# Nanobody variants against a DUF2508 family protein

The target is a DUF2508 family protein from Limosilactobacillus mucosae.

Target sequence: MTKELEHQLRLERSRVDKRADELVAFLDIQREHQTVSDAQLSLAETQFMLLETYYVLINRRIKDLKRKRG

Starting nanobody, numbered sequentially along the chain: QVQLQESGGGLVQAGGSLRLSCAASGSSISRYLVGWYRQAPGKLRELVAAINSYRITNYADSVKGRFTISRDNAKNTVYLQMNSLKAEDTAVYYCNANDLDRRGPEEYWGQGTQVTVSS

Predicted complex (target, then binder):
């Protein structure tokens, strides 16, 4: 039960981490030579903050599951 | 390893202003997601404001337009400017930093600083 939920959260964390890495790679390219509009760049940076925030939430849920049973 | 030290709390009259500082030591936090949280007695800790490495910010609805989060990477410090303070802002304010390094996340909390808003 809680071990299955923890497993699913760890899988989701890995997916978010991979998406965040891809977005950082895109942002690094844009920082060196911007080819998208300023609006697109700002939206991508905002998208990255959303991924970071989601990642933090997932980690806290994993920690909460581990704290409750030991 | 990162240590976070909050400062700038205190007693202030309603309508007044305070500036909180979160100074980091041990390692640079320039790439971290940094947030201010607050907790009033008997309440859950709540997010107040957050800022990331691209300086994108997010605010709780209750503080929008009154509070401003900022970062000074040269000083390894994050600030919370709190204007138009209300009694409801009375709480312990905590600095939080998250390193989303691909080797595993590290989360750090400061000890907290008390903000008390009197009428």
């Amino acid at each position: 039960m809680t071990k299955e939920l923890e497993h699913q959260l760890r899988l989701e964390r890995s997916r978010v981490d991979k998406r965040a890495d891809e977005l950082v790679a895109f942002l690094d390219i844009q920082r060196e030579h911007q080819t998208v509009s300023d609006a697109q760049l700002s939206l991508a940076e905002t998208q990255f903050m959303l991924l970071e925030t989601y990642y933090v939430l997932i980690n806290r849920r994993i920690k909460d599951l581990k704290r409750k049973r030991g | 390893q990162v240590q976070l030290q909050e400062s700038g709390g205190g007693l202030v009259q309603a309508g007044g202003s305070l500036r909180l500082s979160c100074a980091a030591s041990g390692s640079s936090i320039s790439r971290y997601l940094v947030g201010w949280y607050r907790q009033a007695p008997g309440k859950l800790r709540e997010l107040v404001a957050a800022i990331n490495s691209y300086r994108i910010t997010n605010y709780a609805d209750s503080v929008k337009g009154r509070f401003t989060i900022s970062r000074d990477n040269a000083k390894n410090t994050v600030y919370l400017q709190m204007n138009s303070l209300k009694a409801e802002d009375t709480a312990v304010y905590y600095c939080n930093a998250n390193d989303l390094d691909r080797r595993g996340p590290e989360e750090y909390w400061g000890q907290g600083t008390q903000v008390t808003v009197s009428s």

All structures and binding effects here are model predictions, and experiments might show something different.

## CDR2 and CDR3 along the target helices

In the starting binder, the initial template, I56 rests against target E45, T46 and M49, R102 grazes target D17, and E107 forms salt bridges with target R60 and K63. Does I56V/R102G/E107A compromise predicted binding?

Result: Yes, severely. No reliable binding pose emerges. Losing the salt bridges is a plausible cause, though the changes cannot be separated.

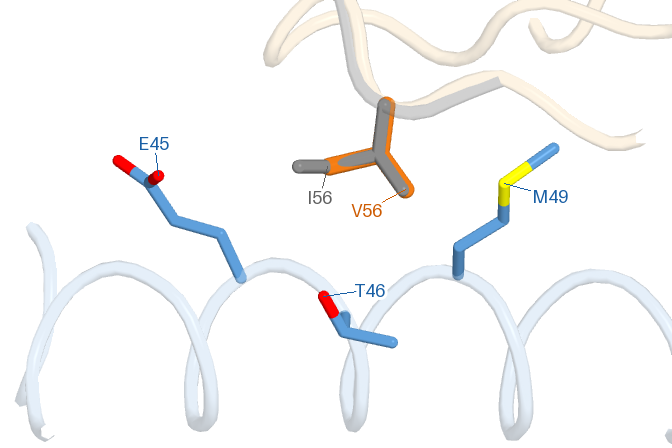
I56V on the template pose near target E45, T46 and M49, with the old side chain gray, the new one orange and target residues blue. Throughout, dashed lines are the polar contacts of just the one model drawn; the text goes by what most predictions agree on, which may be fewer bonds.

Binder L100 contacts target E52 and Y55, and P105 contacts target Y55 and N59. Does L100Y/P105S undermine what the template does well?

Result: No, it is predicted to keep pace, and the template stays. Y100 hydrogen-bonds to target D17 and adds packing with target A20 and F48. However, S105 only brushes target N59, and binder R31 nears the like-charged target R31, so gains and losses may cancel.

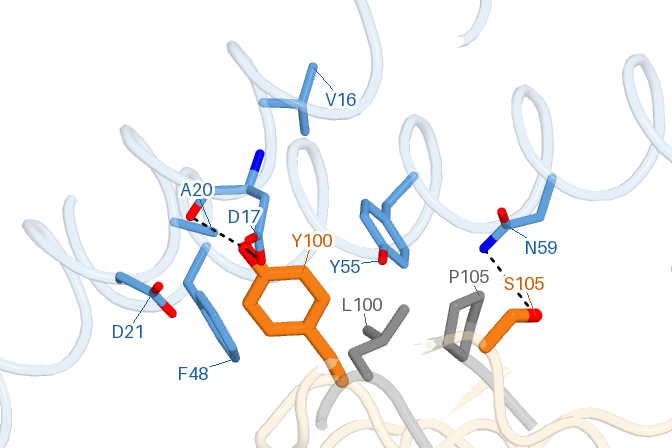
L100Y/P105S with target D17, A20, F48, Y55 and N59.

Binder N98 lies against target V56, and P105 against target Y55 and N59. What is the expected effect of N98G/P105R?

Result: Binding is expected to diminish sharply, with no dependable pose. Adding glycine while removing proline may loosen CDR3.

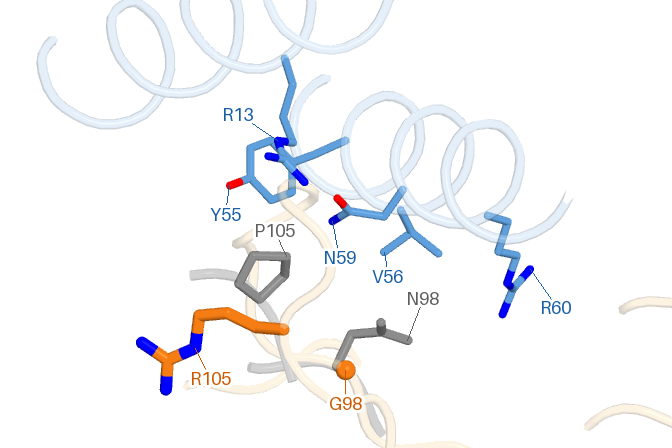
N98G/P105R on the template pose, with target Y55, V56, N59 and R60.

Binder A50 and T57 skim target M49, and S53 skims target F48. Does A50S/S53R/T57Y make a weaker binder?

Result: Yes, it is predicted to be far weaker, and its placement is uncertain. The light original contacts do not explain this, although arginine and tyrosine may crowd the site.

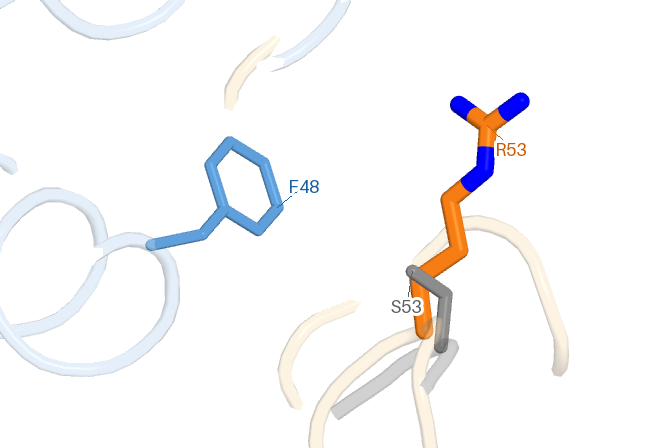
S53R on the template pose, beside target F48.

Binder I51 lightly contacts target M49, while E107 pairs with target R60 and K63. Does I51F/E107W give a better or a worse binder?

Result: A much worse one is predicted, without a settled pose. Tryptophan cannot replace the charge pairing, and phenylalanine might distort the base of CDR2.

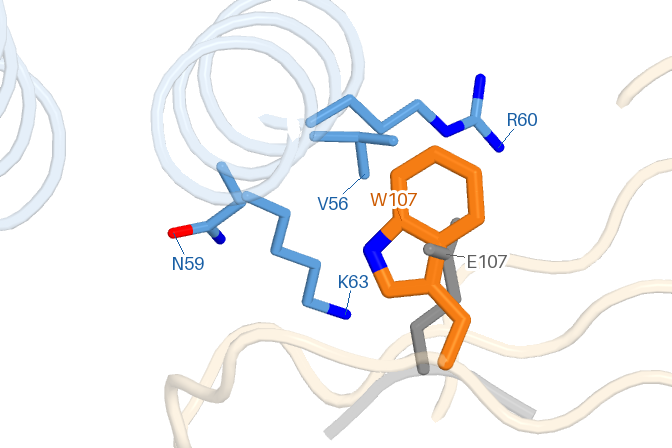
E107W on the template pose, with target V56, N59, R60 and K63.

## Around target E45, M49 and E52

Binder L33 sits against target E52, T57 grazes target M49, and P105 meets target Y55 and N59. Does L33F/T57S/P105L compromise predicted binding?

Result: Yes, heavily, leaving no credible pose. The ring may be too bulky for position 33, but its effect is not isolated.

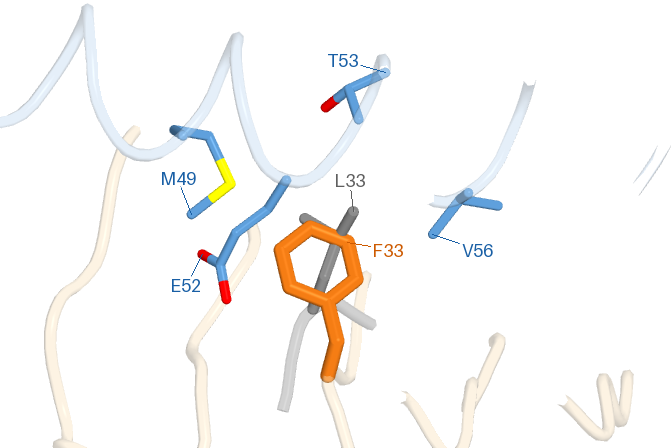
L33F with target M49, E52, T53 and V56.

Binder I56 contacts target E45, T46 and M49, and N98 contacts target V56. Does I56L/N98L undermine the template's fit?

Result: Yes, predicted binding falls steeply, and the pose is unresolved. Leucine branches differently from isoleucine and lacks asparagine's polar amide, and either difference could matter.

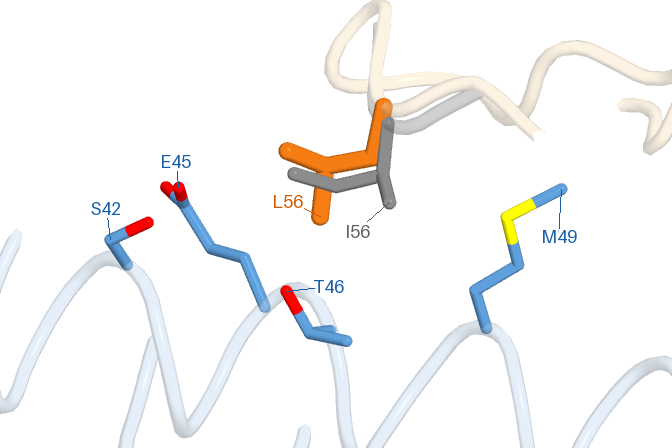
I56L on the template pose, with target S42, E45, T46 and M49.

Binder Y54 leans on target L27, E45 and F48, I56 on target E45, T46 and M49, and P105 on target Y55 and N59. What effect is expected from Y54L/I56L/P105A?

Result: Binding is expected to diminish greatly. The binder cannot be placed reliably, perhaps because several packing surfaces change together.

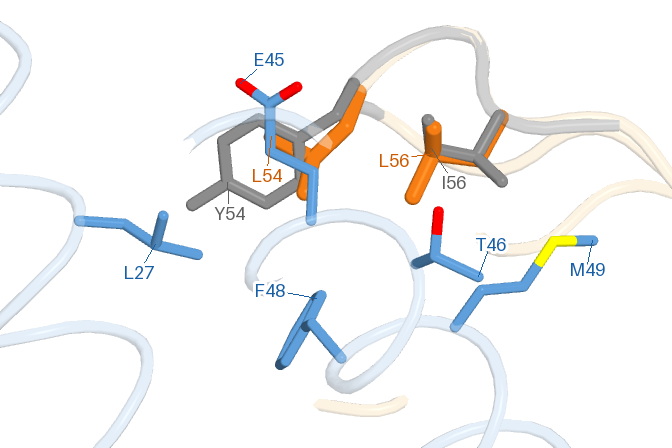
Y54L/I56L on the template pose, with target L27, E45, F48 and M49.

## The basic patch at target R60 and K63

Binder E107 bridges to target R60 and K63, while Y54 covers target L27, E45 and F48. Does Y54L/E107D weaken binding?

Result: Yes, greatly in the prediction, with no trustworthy pose. Aspartate keeps the charge but may not reach far enough, and leucine may fill the ring's place poorly.

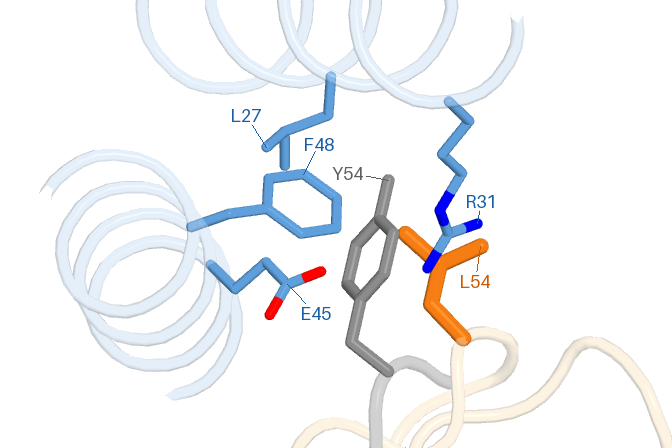
Y54L with target L27, R31, E45 and F48.

Binder A50 brushes target M49, P105 meets target Y55 and N59, and E107 pairs with the target's basic patch. Is A50P/P105G/E107S better or worse?

Result: It is predicted to be far worse, with no clear pose. Besides the lost charge, adding one proline and removing another could disturb the backbone.

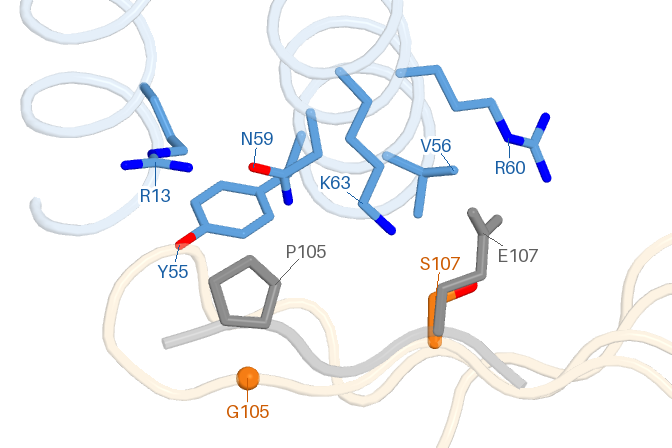
P105G/E107S on the template pose, with target Y55, N59, R60 and K63.

Binder S53 just reaches target F48, and E107 pairs with target R60 and K63. Does S53F/E107Q compromise predicted binding?

Result: Yes, severely, and no convincing pose remains. Glutamine keeps glutamate's size without its charge, but added bulk at 53 could equally be responsible.

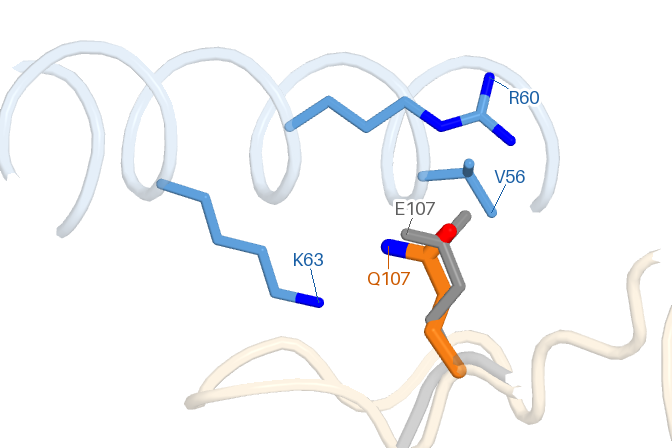
E107Q on the template pose, with target V56, R60 and K63.

## Target Y55 and the acidic helix

Binder I56 contacts target E45, T46 and M49, R102 grazes target D17, and P105 contacts target Y55 and N59. Does I56V/R102K/P105Y undermine the template's fit?

Result: No, it is predicted to build on it, and this variant becomes the template. Binder V56 and Y105 keep their predecessors' partners, K102 brushes target D17 and D21, and E107 loses its bridge to target K63. Tyrosine may offer a broader packing surface, but the contacts do not clearly explain the gain.

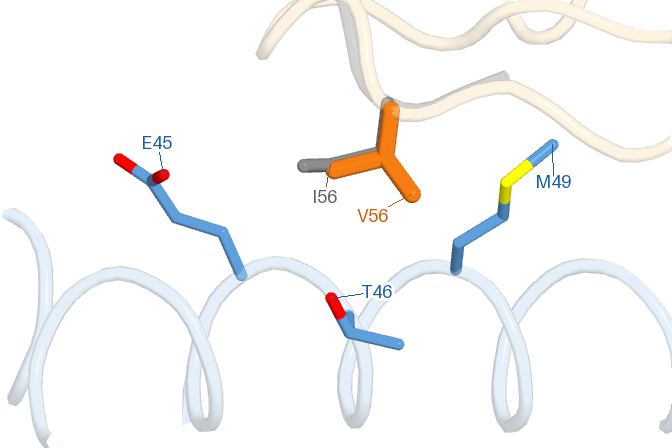
I56V with target E45, T46 and M49.

Binder R31 has no lasting target contact, while Y54 lies against target L27, E45 and F48. What is the expected effect of R31K/Y54R?

Result: It is expected to enhance binding, and both changes join the template. R54 keeps that packing and adds salt bridges to target D28 and E45, which probably outweigh repulsion from nearby target R31. Binder K102 also gains a bridge to target D17, while binder V56 leaves target T46.

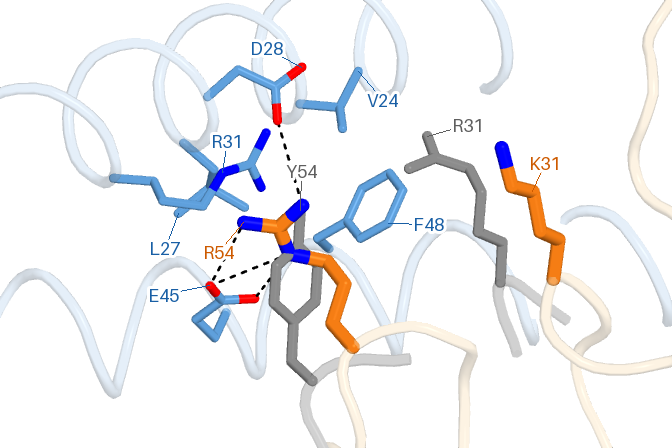
R31K/Y54R with target L27, D28, R31, E45 and F48.

## The central patch and its flanks

Binder L33 contacts target E52, A50 skims target M49, and Y105 rests on target N59. Does L33V/A50I/Y105M make a weaker binder?

Result: Yes, far weaker as modelled, with no reliable pose. Branching near the backbone at 33 and 50 may fit poorly, or the ring at 105 may be missed.

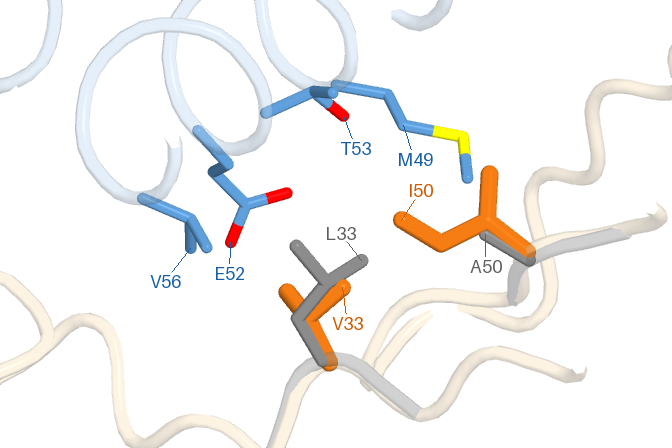
L33V/A50I on the template pose, with target M49, E52, T53 and V56.

Binder L33 meets target E52, N52 hydrogen-bonds to that glutamate and touches target M49, and N98 meets target V56. Does L33E/N52L/N98P give a better or a worse binder?

Result: A far worse one is predicted, in a different pose. E33 pairs with target R60, L52 meets target V56, and P98 has no stable partner. A lost hydrogen bond and a new negative charge beside target E52 may disfavor the original arrangement.

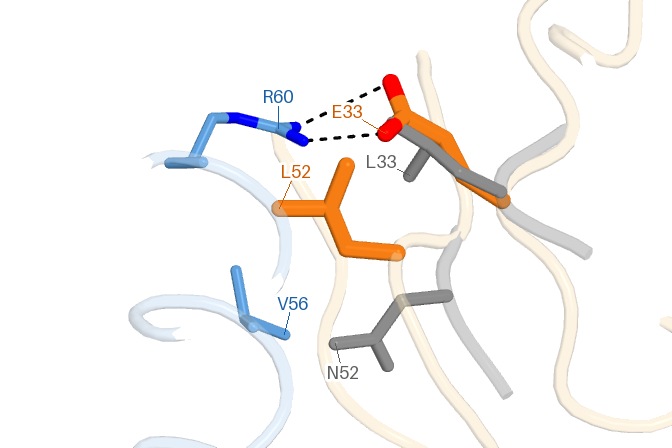
L33E/N52L with target V56 and R60, the template overlaid on the variant's pose.

Binder I51 grazes target M49, R54 pairs with target D28 and E45, and K102 pairs with target D17 and D21. Does I51L/R54S/K102W compromise predicted binding?

Result: Yes, greatly. L51 still grazes target M49, but S54 only skims target R31 and E45, and W102 holds no contact. Losing the salt bridges and R54's packing is the likely cost.

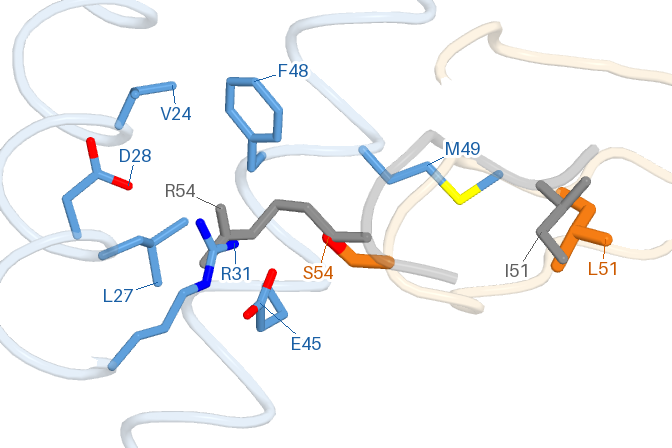
I51L/R54S with target L27, D28, R31, E45, F48 and M49.

Binder V56 contacts target E45 and M49, N98 contacts target V56, and E107 pairs with target R60. Does V56Y/N98W/E107Q undermine the template's fit?

Result: Yes, predicted binding is worse, and the pose shifts. Y56 hydrogen-bonds to target D38, W98 lies against target F48, M49 and E52, and Q107 disengages. The large rings may not fit the earlier pose, which also loses its charge pairing with target R60.

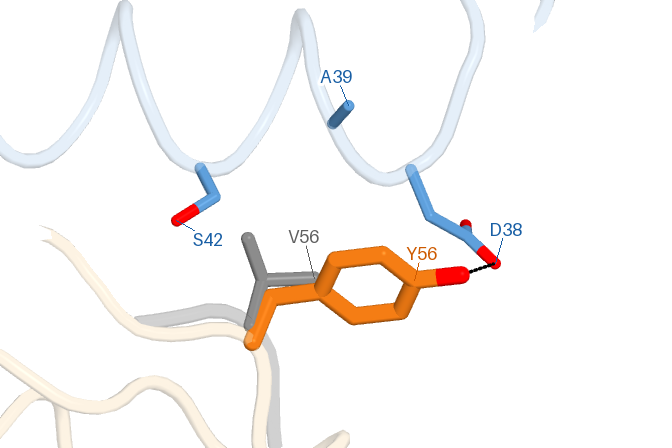
V56Y with target D38, A39 and S42, the template overlaid on the variant's pose.

Binder I51 brushes target M49, and N58 rests against it. What effect is expected from I51L/N58L?

Result: Binding is expected to improve, and this variant becomes the template. Both leucines touch target M49 only lightly, with L58 also grazing target T53, but binder L33 gains packing against both residues. The benefit may therefore be indirect.

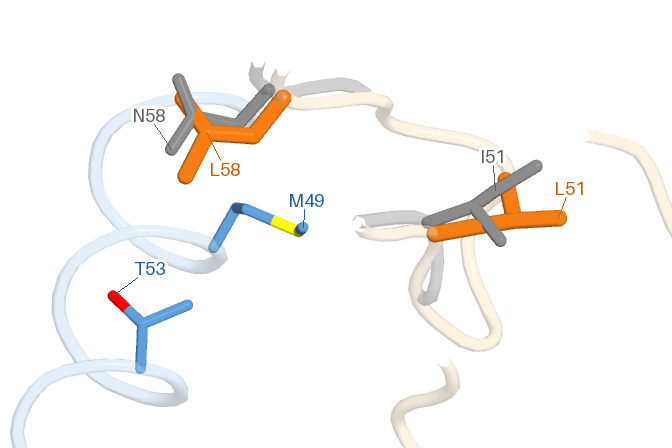
I51L/N58L with target M49 and T53.

Binder R54 lies along target L27 and F48 and pairs with target D28 and E45, while Y105 contacts target Y55 and N59. Does R54V/Y105G weaken binding?

Result: Yes, it is predicted to be much weaker. V54 contacts only target R31, G105 has no steady partner, and E107 loses its packing against target R60. The short replacements probably cannot span the gap.

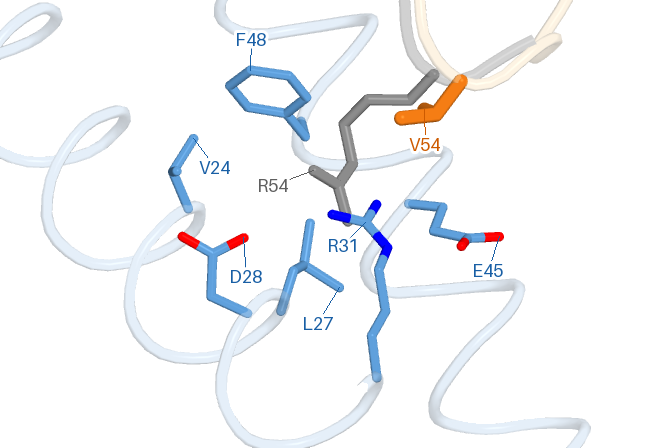
R54V with target L27, D28, R31, E45 and F48.

## The whole interface

The best design carries R31K/I51L/Y54R/I56V/N58L/R102K/P105Y. It is predicted to bind far better than the start, with a confidently modelled interface.

Final sequence: QVQLQESGGGLVQAGGSLRLSCAASGSSISKYLVGWYRQAPGKLRELVAALNSRRVTLYADSVKGRFTISRDNAKNTVYLQMNSLKAEDTAVYYCNANDLDKRGYEEYWGQGTQVTVSS

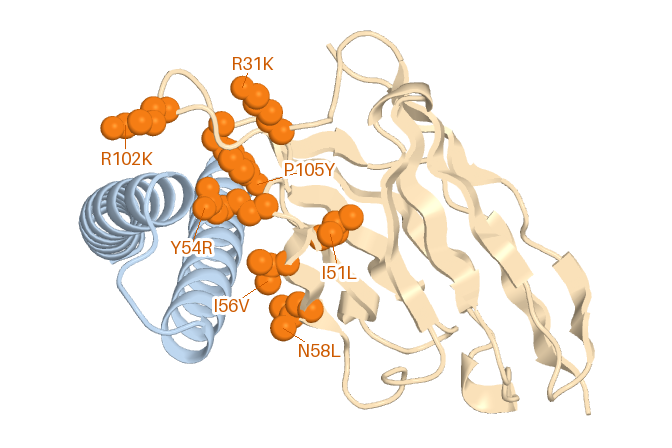
The final complex, with the target pale blue, the binder pale orange and side chains that differ from the start as orange spheres.

The predictions favor complementary charges around a closely fitted center. On the binder, that means a long, positive R54 for target D28 and E45, K102 for the acidic patch at target D17 and D21, and a negative E107 for target R60, which framework Y37 and W109 also contact.

In the center, they favor modestly sized side chains: binder L33 and V56 against target M49, N52 hydrogen-bonding to target E52, and N98 against target V56, with leucines at binder positions 51 and 58 nearby. Binder L100 and the aromatic Y105 cover target Y55.

The predictions disfavor variants that shorten binder residue 54, enlarge 53, or replace L33, A50, N98 or E107. Every variant combined several changes, so these preferences for individual positions remain inferences.